The binder covered a mixed surface on a carbonic anhydrase from Corallococcus: a helix bearing hydrophobic and charged side chains, the strands beside it, and nearby loops. All structures and outcomes described here were computed, and none was measured in an experiment.

Target sequence: MIPLLRTVAALALLGTALPALAEDAHPAHPAVKPEAPPVTFHRLEQGNLRFTKGVARHPAQTIAVRNALASEQHPHAIVVACSDSRVPPELVFDQGLGELFVVREAGNELEPLALASIEYGVAHLGVRLIVIMGHESCGAVKTGLAIPDGQSAGSPYLDALVSSVKSNLTDAGLTDADRHDPKVVKAAHANVDAVTRQLTQRSELLKAKVDAGELAVVSAIYALDTGHVEFWHTEGLAPAKAPVTTTTRH

Starting minibinder, 68 residues: GYLRVYLKASEKPVAIRILRKYPPGLDPDASLEEIYQALDDLDEDDFAAVYKENEAAGNNNIGFEEED

Computed backbone of the complex, before any changes:
Amino acid sequence: MIPLLRTVAALALLGTALPALAEDAHPAHPAVKPEAPPVTFHRLEQGNLRFTKGVARHPAQTIAVRNALASEQHPHAIVVACSDSRVPPELVFDQGLGELFVVREAGNELEPLALASIEYGVAHLGVRLIVIMGHESCGAVKTGLAIPDGQSAGSPYLDALVSSVKSNLTDAGLTDADRHDPKVVKAAHANVDAVTRQLTQRSELLKAKVDAGELAVVSAIYALDTGHVEFWHTEGLAPAKAPVTTTTRH
Amino acid sequence: GYLRVYLKASEKPVAIRILRKYPPGLDPDASLEEIYQALDDLDEDDFAAVYKENEAAGNNNIGFEEED
């Protein structure tokens, strides 16, 4: 009995390699394939439309969804947004648990670990759409406009934040009216464009994915009062190949 | 102006055939503008189904483009 069981167990392990290979070769558990960027983009637009109308569906918030996500995640988009408490991406886009991979910093700025998080979502999780979302009345943008060059913001890390914003706004062609706009709309837009360009300027991994047409990057700005998100394509990014084609308006 | 999903005009007959299957349907003679409006009006799951069927027909012609 014991020798036969060990022999059967050894053959079963080799045989379970065949059934395990067959199960691994066959999708017994559905492999989640990321949706194409136009599909994901439409989901985000429709979710934002529900948010603006006050008719959110609150998707993917059940106990069953939470339990299913304990072993794996398959977000369909990366959203880079401000840490501003009024700009929670899941609420703004009416997305639930496991649907978005969110990266948040003041001013929606990038630094090495923010870039690492974005690269992880693309390379490890297979995300095919990145949204760079700024917002109107951004405090980091306002501070970057207000603090004179060479003046401290109060600490080395606050100085780094202000320096990043100032660098993004250099050569943006902002008028005096733009700089004094209470909503800082043009400045926030220019900051988003700079951050969007930095993805492929700083990351060879992300650049390769964009150039291959495997990854789409869209720029966005959130209006605090209406809840509306406007999207655009930042000039200077390589256009995605088919099936995604993008054009800038500049 | 804003970024939106579009269909290349050269694939118009295929898009009309697919979109006619979804409420409220689409006129066989629909203009490109009417096709874009029909795409915009699809709910998320219908849009995903249209995209998948279009792709299965051998088309790589649904993308997004700034409208202006």

In the starting model, the binder's third helix set F47 and Y51 against the patch around target P38 and V39, while its E44 and D45 paired with target arginines. The binder's strands added hydrophobic contacts through L3 and F64. This was the first working design, and each mutant was compared with the best design up to that point.

## Mutant 1: V5L and E66D

V5L with E66D left predicted affinity about the same. Binder V5 had only grazed target P38, and neither new strand residue held a lasting contact. The binder shifted, bringing its Y2 against target V218, W232 and H233, but the mutations were not kept.

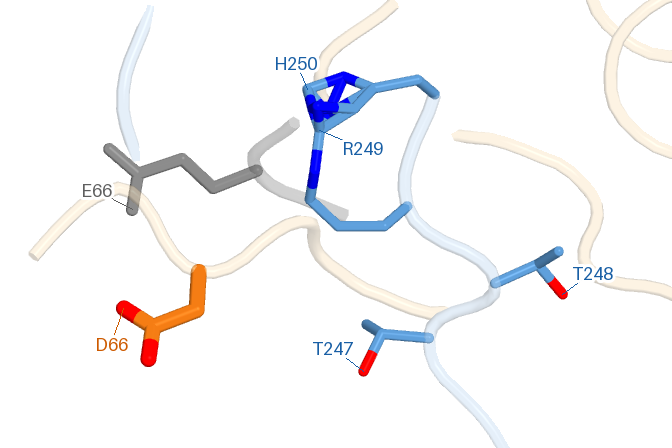
E66D near target T247, T248, R249 and H250, with the old side chain gray, the new one orange and target residues blue. Each close-up shows one of several predicted models, with close polar atoms joined by dashes; a bond that most other predictions lack is treated as absent in the text.

## Mutant 2: L42S, Y51W and G63Q

Combining L42S, Y51W and G63Q brought a large predicted loss. Binder L42 had hydrogen-bonded through its backbone to target H42, Y51 had covered target A36, P38 and V39, and G63 had made only glancing contact. The mutant could not be placed reliably. Tryptophan may have been too bulky, though any of the three could have been responsible.

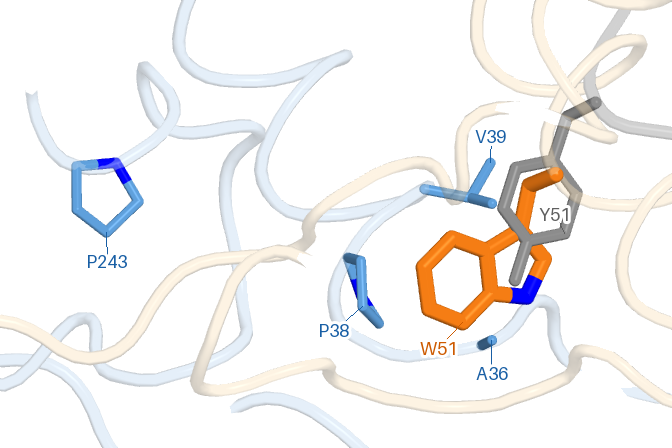
Y51W with target A36, P38, V39 and P243.

## Mutant 3: G1D and E44W

With G1D and E44W, the design was expected to be a much weaker binder. Binder G1 had no stable contact, whereas E44 had formed salt bridges with target R43, R50 and R57. No dependable pose emerged, plausibly because a large neutral ring could not replace that charge pairing.

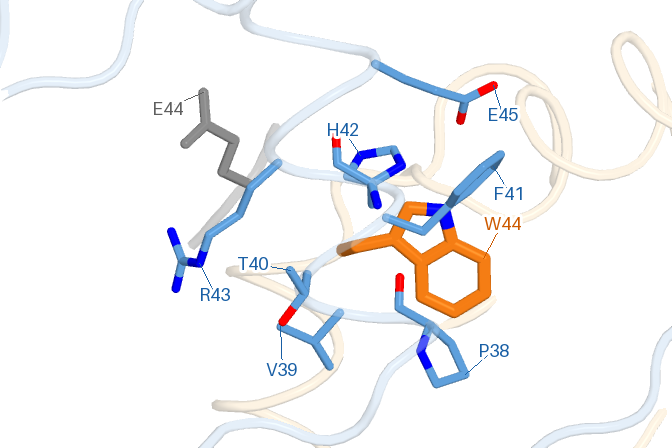
E44W overlaid on the working design's pose, with target residues including H42, R43 and E45.

## Mutant 4: D43L and D68E

Predicted affinity was lower after D43L and D68E. Both sat in binder loops, where D43 had brushed target H42 and D68 had no regular partner. The mutant's placement was uncertain, and those sparse contacts did not explain the loss.

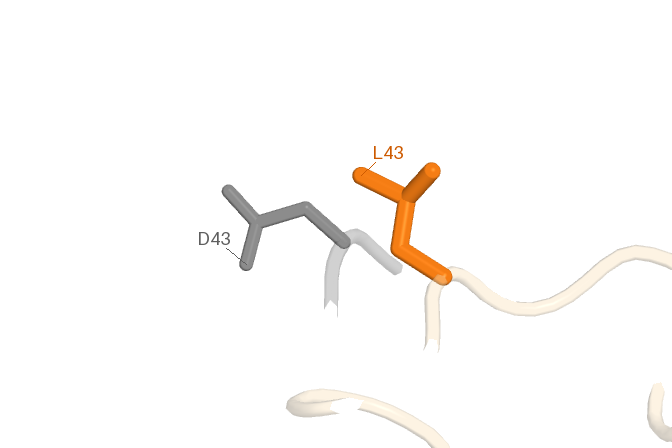
D43L, with no target residue near enough to draw.

## Mutant 5: F64M and D68T

F64M and D68T made no appreciable difference to predicted affinity and were set aside. Binder F64 had rested on target P37, P38, A216 and V218. In a shifted pose, methionine met target P38 and F41, and binder T68 reached target P3. A flexible hydrophobic side chain seemed an adequate substitute for the ring.

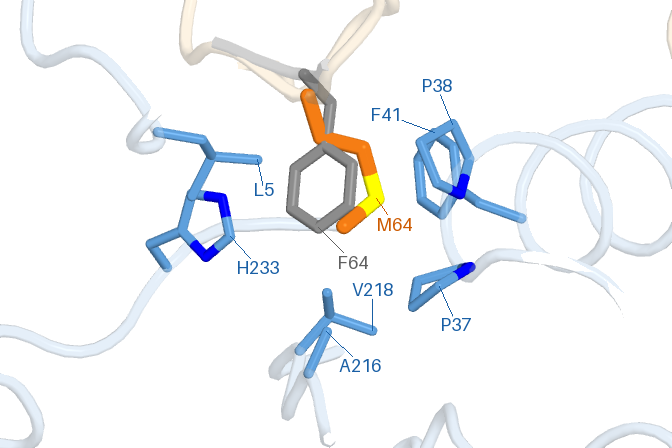
F64M with target P37, P38, F41, A216 and V218, the old binder overlaid on the new pose.

## Mutant 6: Y6H, E44Y and F47L

A large predicted loss followed Y6H, E44Y and F47L. Binder Y6 had held no consistent contact, but E44 had engaged the target's arginines and F47 had lain against target P38, V39 and H42. Removing both a charge and a ring from those helix positions may explain why no convincing pose was found.

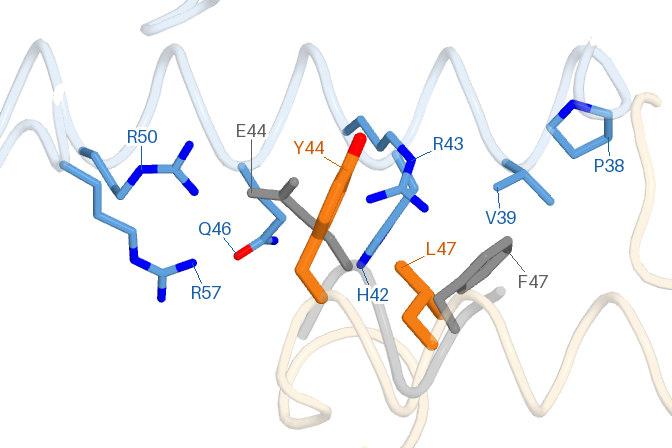
E44Y and F47L overlaid on the working design's pose, with target P38, V39, H42, R43, R50 and R57.

## Mutant 7: L3F and Y51F

L3F plus Y51F was predicted to bind about as well as the working design, which stayed in place. Binder F3 still met target F41 and V218, and F51 still covered target A36, P38 and V39, suggesting that the tyrosine hydroxyl was dispensable. As the pose moved, binder D43 gained a salt bridge to target R57, while binder F47 left target P38.

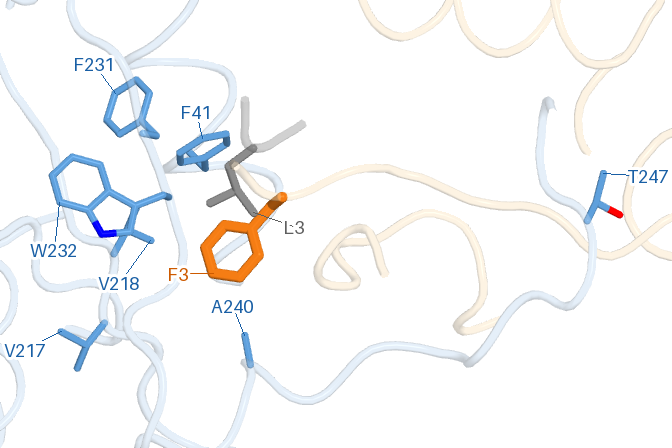
L3F with target F41, V218, F231 and W232.

## Mutant 8: L42R, E44D and Y51F

Predicted affinity fell sharply with L42R, E44D and Y51F. The original residues had contacted the target helix, and the mutant had no trustworthy pose. Y51F had just been tolerated, so suspicion fell on the shorter acid at binder position 44 or the new positive charge at 42, near an arginine-rich surface.

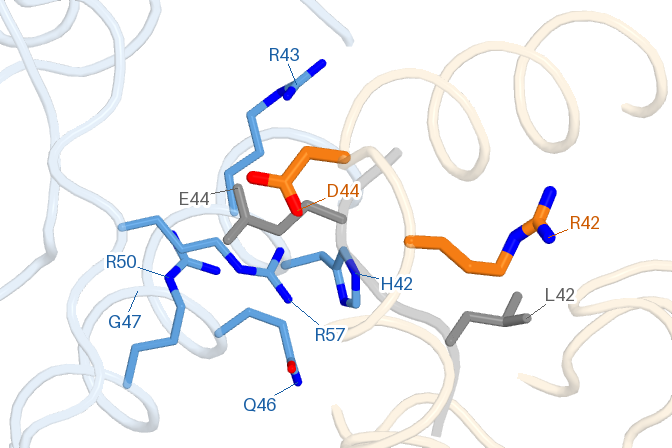
E44D and L42R with target H42, R43, Q46, R50 and R57.

## Mutant 9: Y6L and Y51I

The Y6L and Y51I mutant was expected to be a weaker binder. Of the two tyrosines, only Y51 had consistently touched the target, and the new arrangement was unresolved. Branched isoleucine may have covered target A36, P38 and V39 less well than a flat ring, although its effect was not isolated.

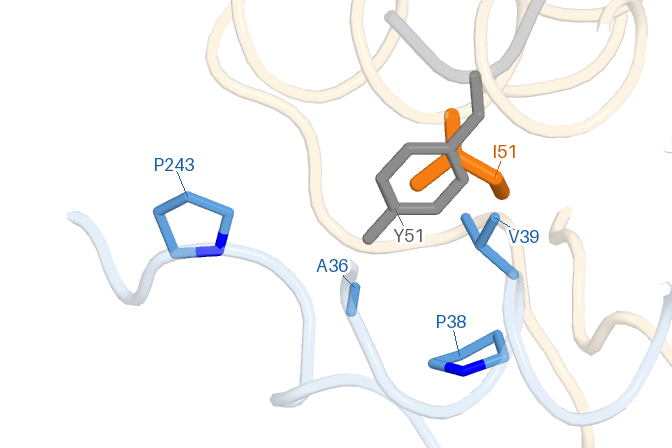
Y51I with target A36, P38, V39 and P243.

## Mutant 10: L42Y and F64Y

L42Y and F64Y together gave a predicted loss. With no reliable pose, the fate of the backbone bond from binder position 42 to target H42 was unknown. A ring may have crowded that loop, or the hydroxyl at binder position 64 may have suited its hydrophobic surroundings poorly.

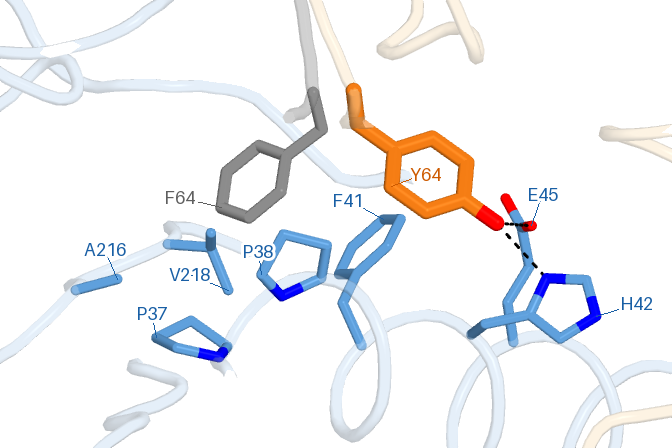
F64Y with target P37, P38, F41, A216 and V218.

## Mutant 11: E44D, F64L and E65Y

Predicted affinity held roughly level with E44D, F64L and E65Y, so the start remained the working design. In an altered pose, binder D44 lost the salt bridges but touched target R43 and hydrogen-bonded to target H42. Binder L64 met target P38 and F41, and Y65 reached target A242. Tolerance of aspartate here pointed toward L42R as the problem in mutant 8.

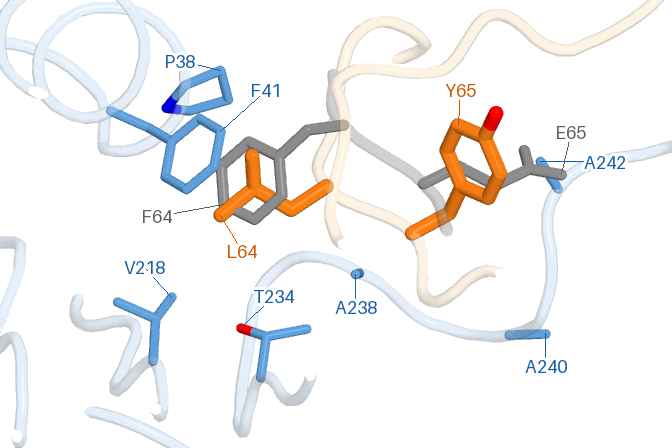
F64L and E65Y with target P38, F41, V218 and A242.

## Mutant 12: K8P and E65F

K8P and E65F produced a predicted gain and were carried forward. Binder P8 only skimmed target P243 and T245, much as lysine had skimmed the latter, and position 65 still lacked a steady partner. Elsewhere, binder D40 gained a backbone hydrogen bond to target Q46. Proline may have stiffened its loop, but the direct contacts offered little explanation.

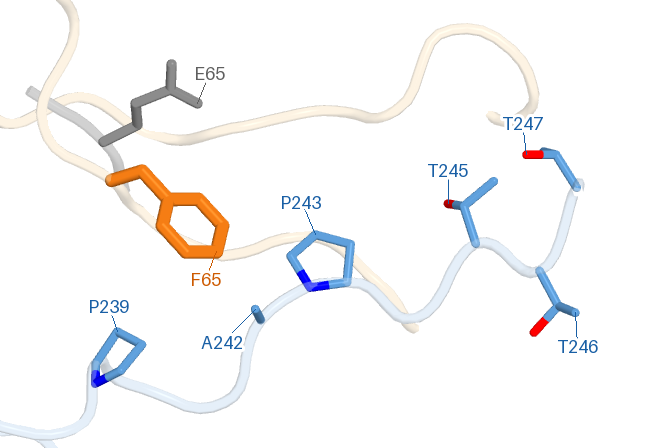
E65F with target P239, A242, P243 and T245.

## Mutant 13: Y6F, Y51L and E66L

Against the new working design, Y6F, Y51L and E66L gave far lower predicted affinity. Binder Y6 had leaned on target P243, Y51 on target A36, P38 and V39, and E66 lightly on target W232 and H233. The mutant could not be positioned with confidence. As in mutant 9, losing the ring at 51 was a plausible cause.

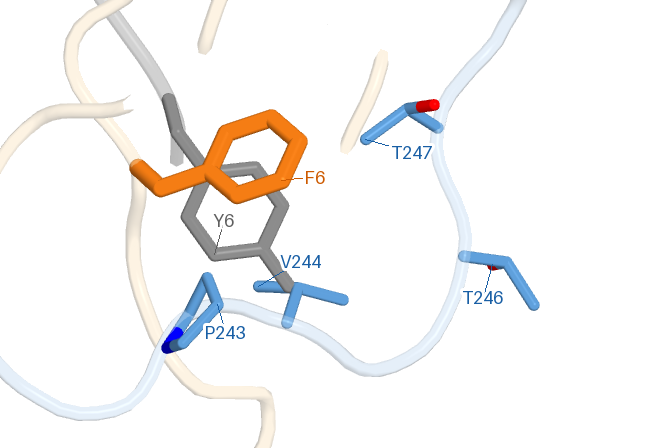
Y6F with target P243, V244, T246 and T247.

## Mutant 14: Y2R, I35V and F65E

The mutant carrying Y2R, I35V and F65E was expected to be a stronger binder and became the working design. Binder Y2 had grazed target F231, whereas R2 formed a salt bridge with target E45. Binder V35 stayed off the interface, and the restored E65 brushed target P239. Binder L3, Y6 and I62 also gained packing on target T234, P239 and P38, respectively, so the salt bridge was only one possible contributor.

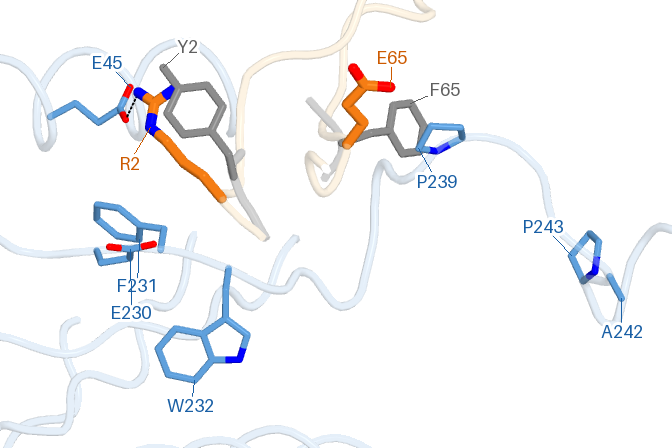
Y2R and F65E with target E45, F231, W232 and P239.

## Mutant 15: R2K and Y6V

Predicted affinity was higher with R2K and Y6V, and both were kept. Binder K2 gave up the salt bridge and lightly touched target F231 and W232, while V6 maintained packing on target P239. Binder F64 gained a backbone-to-backbone hydrogen bond with target A238, although binder L3 lost target V218 and H233, and binder D40 lost target Q46. Valine's preference for strands may have helped, but the two mutations were not separated.

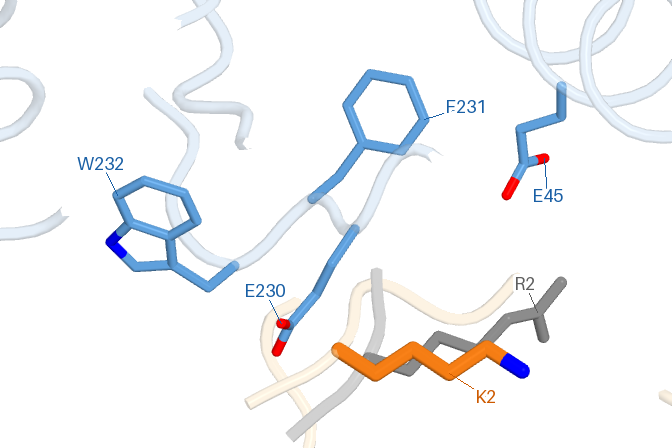
R2K with target E45, E230, F231 and W232.

## What the target wants from a binder

Mutant 15 was the best design overall, with a large predicted gain over the start. It differed by Y2K, Y6V, K8P and I35V, and its interface was modelled with confidence.

Final sequence: GKLRVVLPASEKPVAIRILRKYPPGLDPDASLEEVYQALDDLDEDDFAAVYKENEAAGNNNIGFEEED

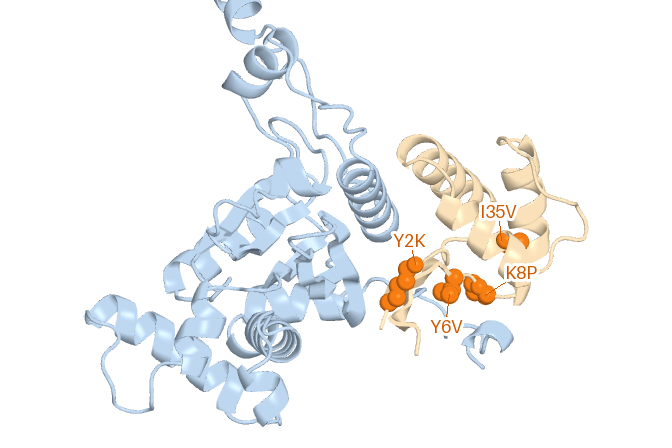
The whole final complex, with the target pale blue, the binder pale orange and side chains that differ from the start as orange spheres.

The predictions favored a hydrophobic center around target P38, V39 and F41, supplied by binder L3, F47, Y51 and F64. Position 3 accepted leucine or phenylalanine, 51 tyrosine or phenylalanine, and 64 phenylalanine, methionine or leucine. Beside this center, the favored designs kept acids at binder 44 and 45, facing target R43 and R50, and leucine at 42, its backbone bonded to target H42.

The best model also engaged the target through the binder's strands. Binder L3 made a backbone bond to target F231, and F64 did so to target L237 and A238. Binder V6 rested on target P239, E65 paired with target R249, and E66 hydrogen-bonded to target H233.

The predictions disfavored aromatic residues at binder 44, aliphatic residues or tryptophan at 51, and every replacement tried for L42. Each came alongside other mutations, so these cautions rested on recurring patterns rather than isolated effects.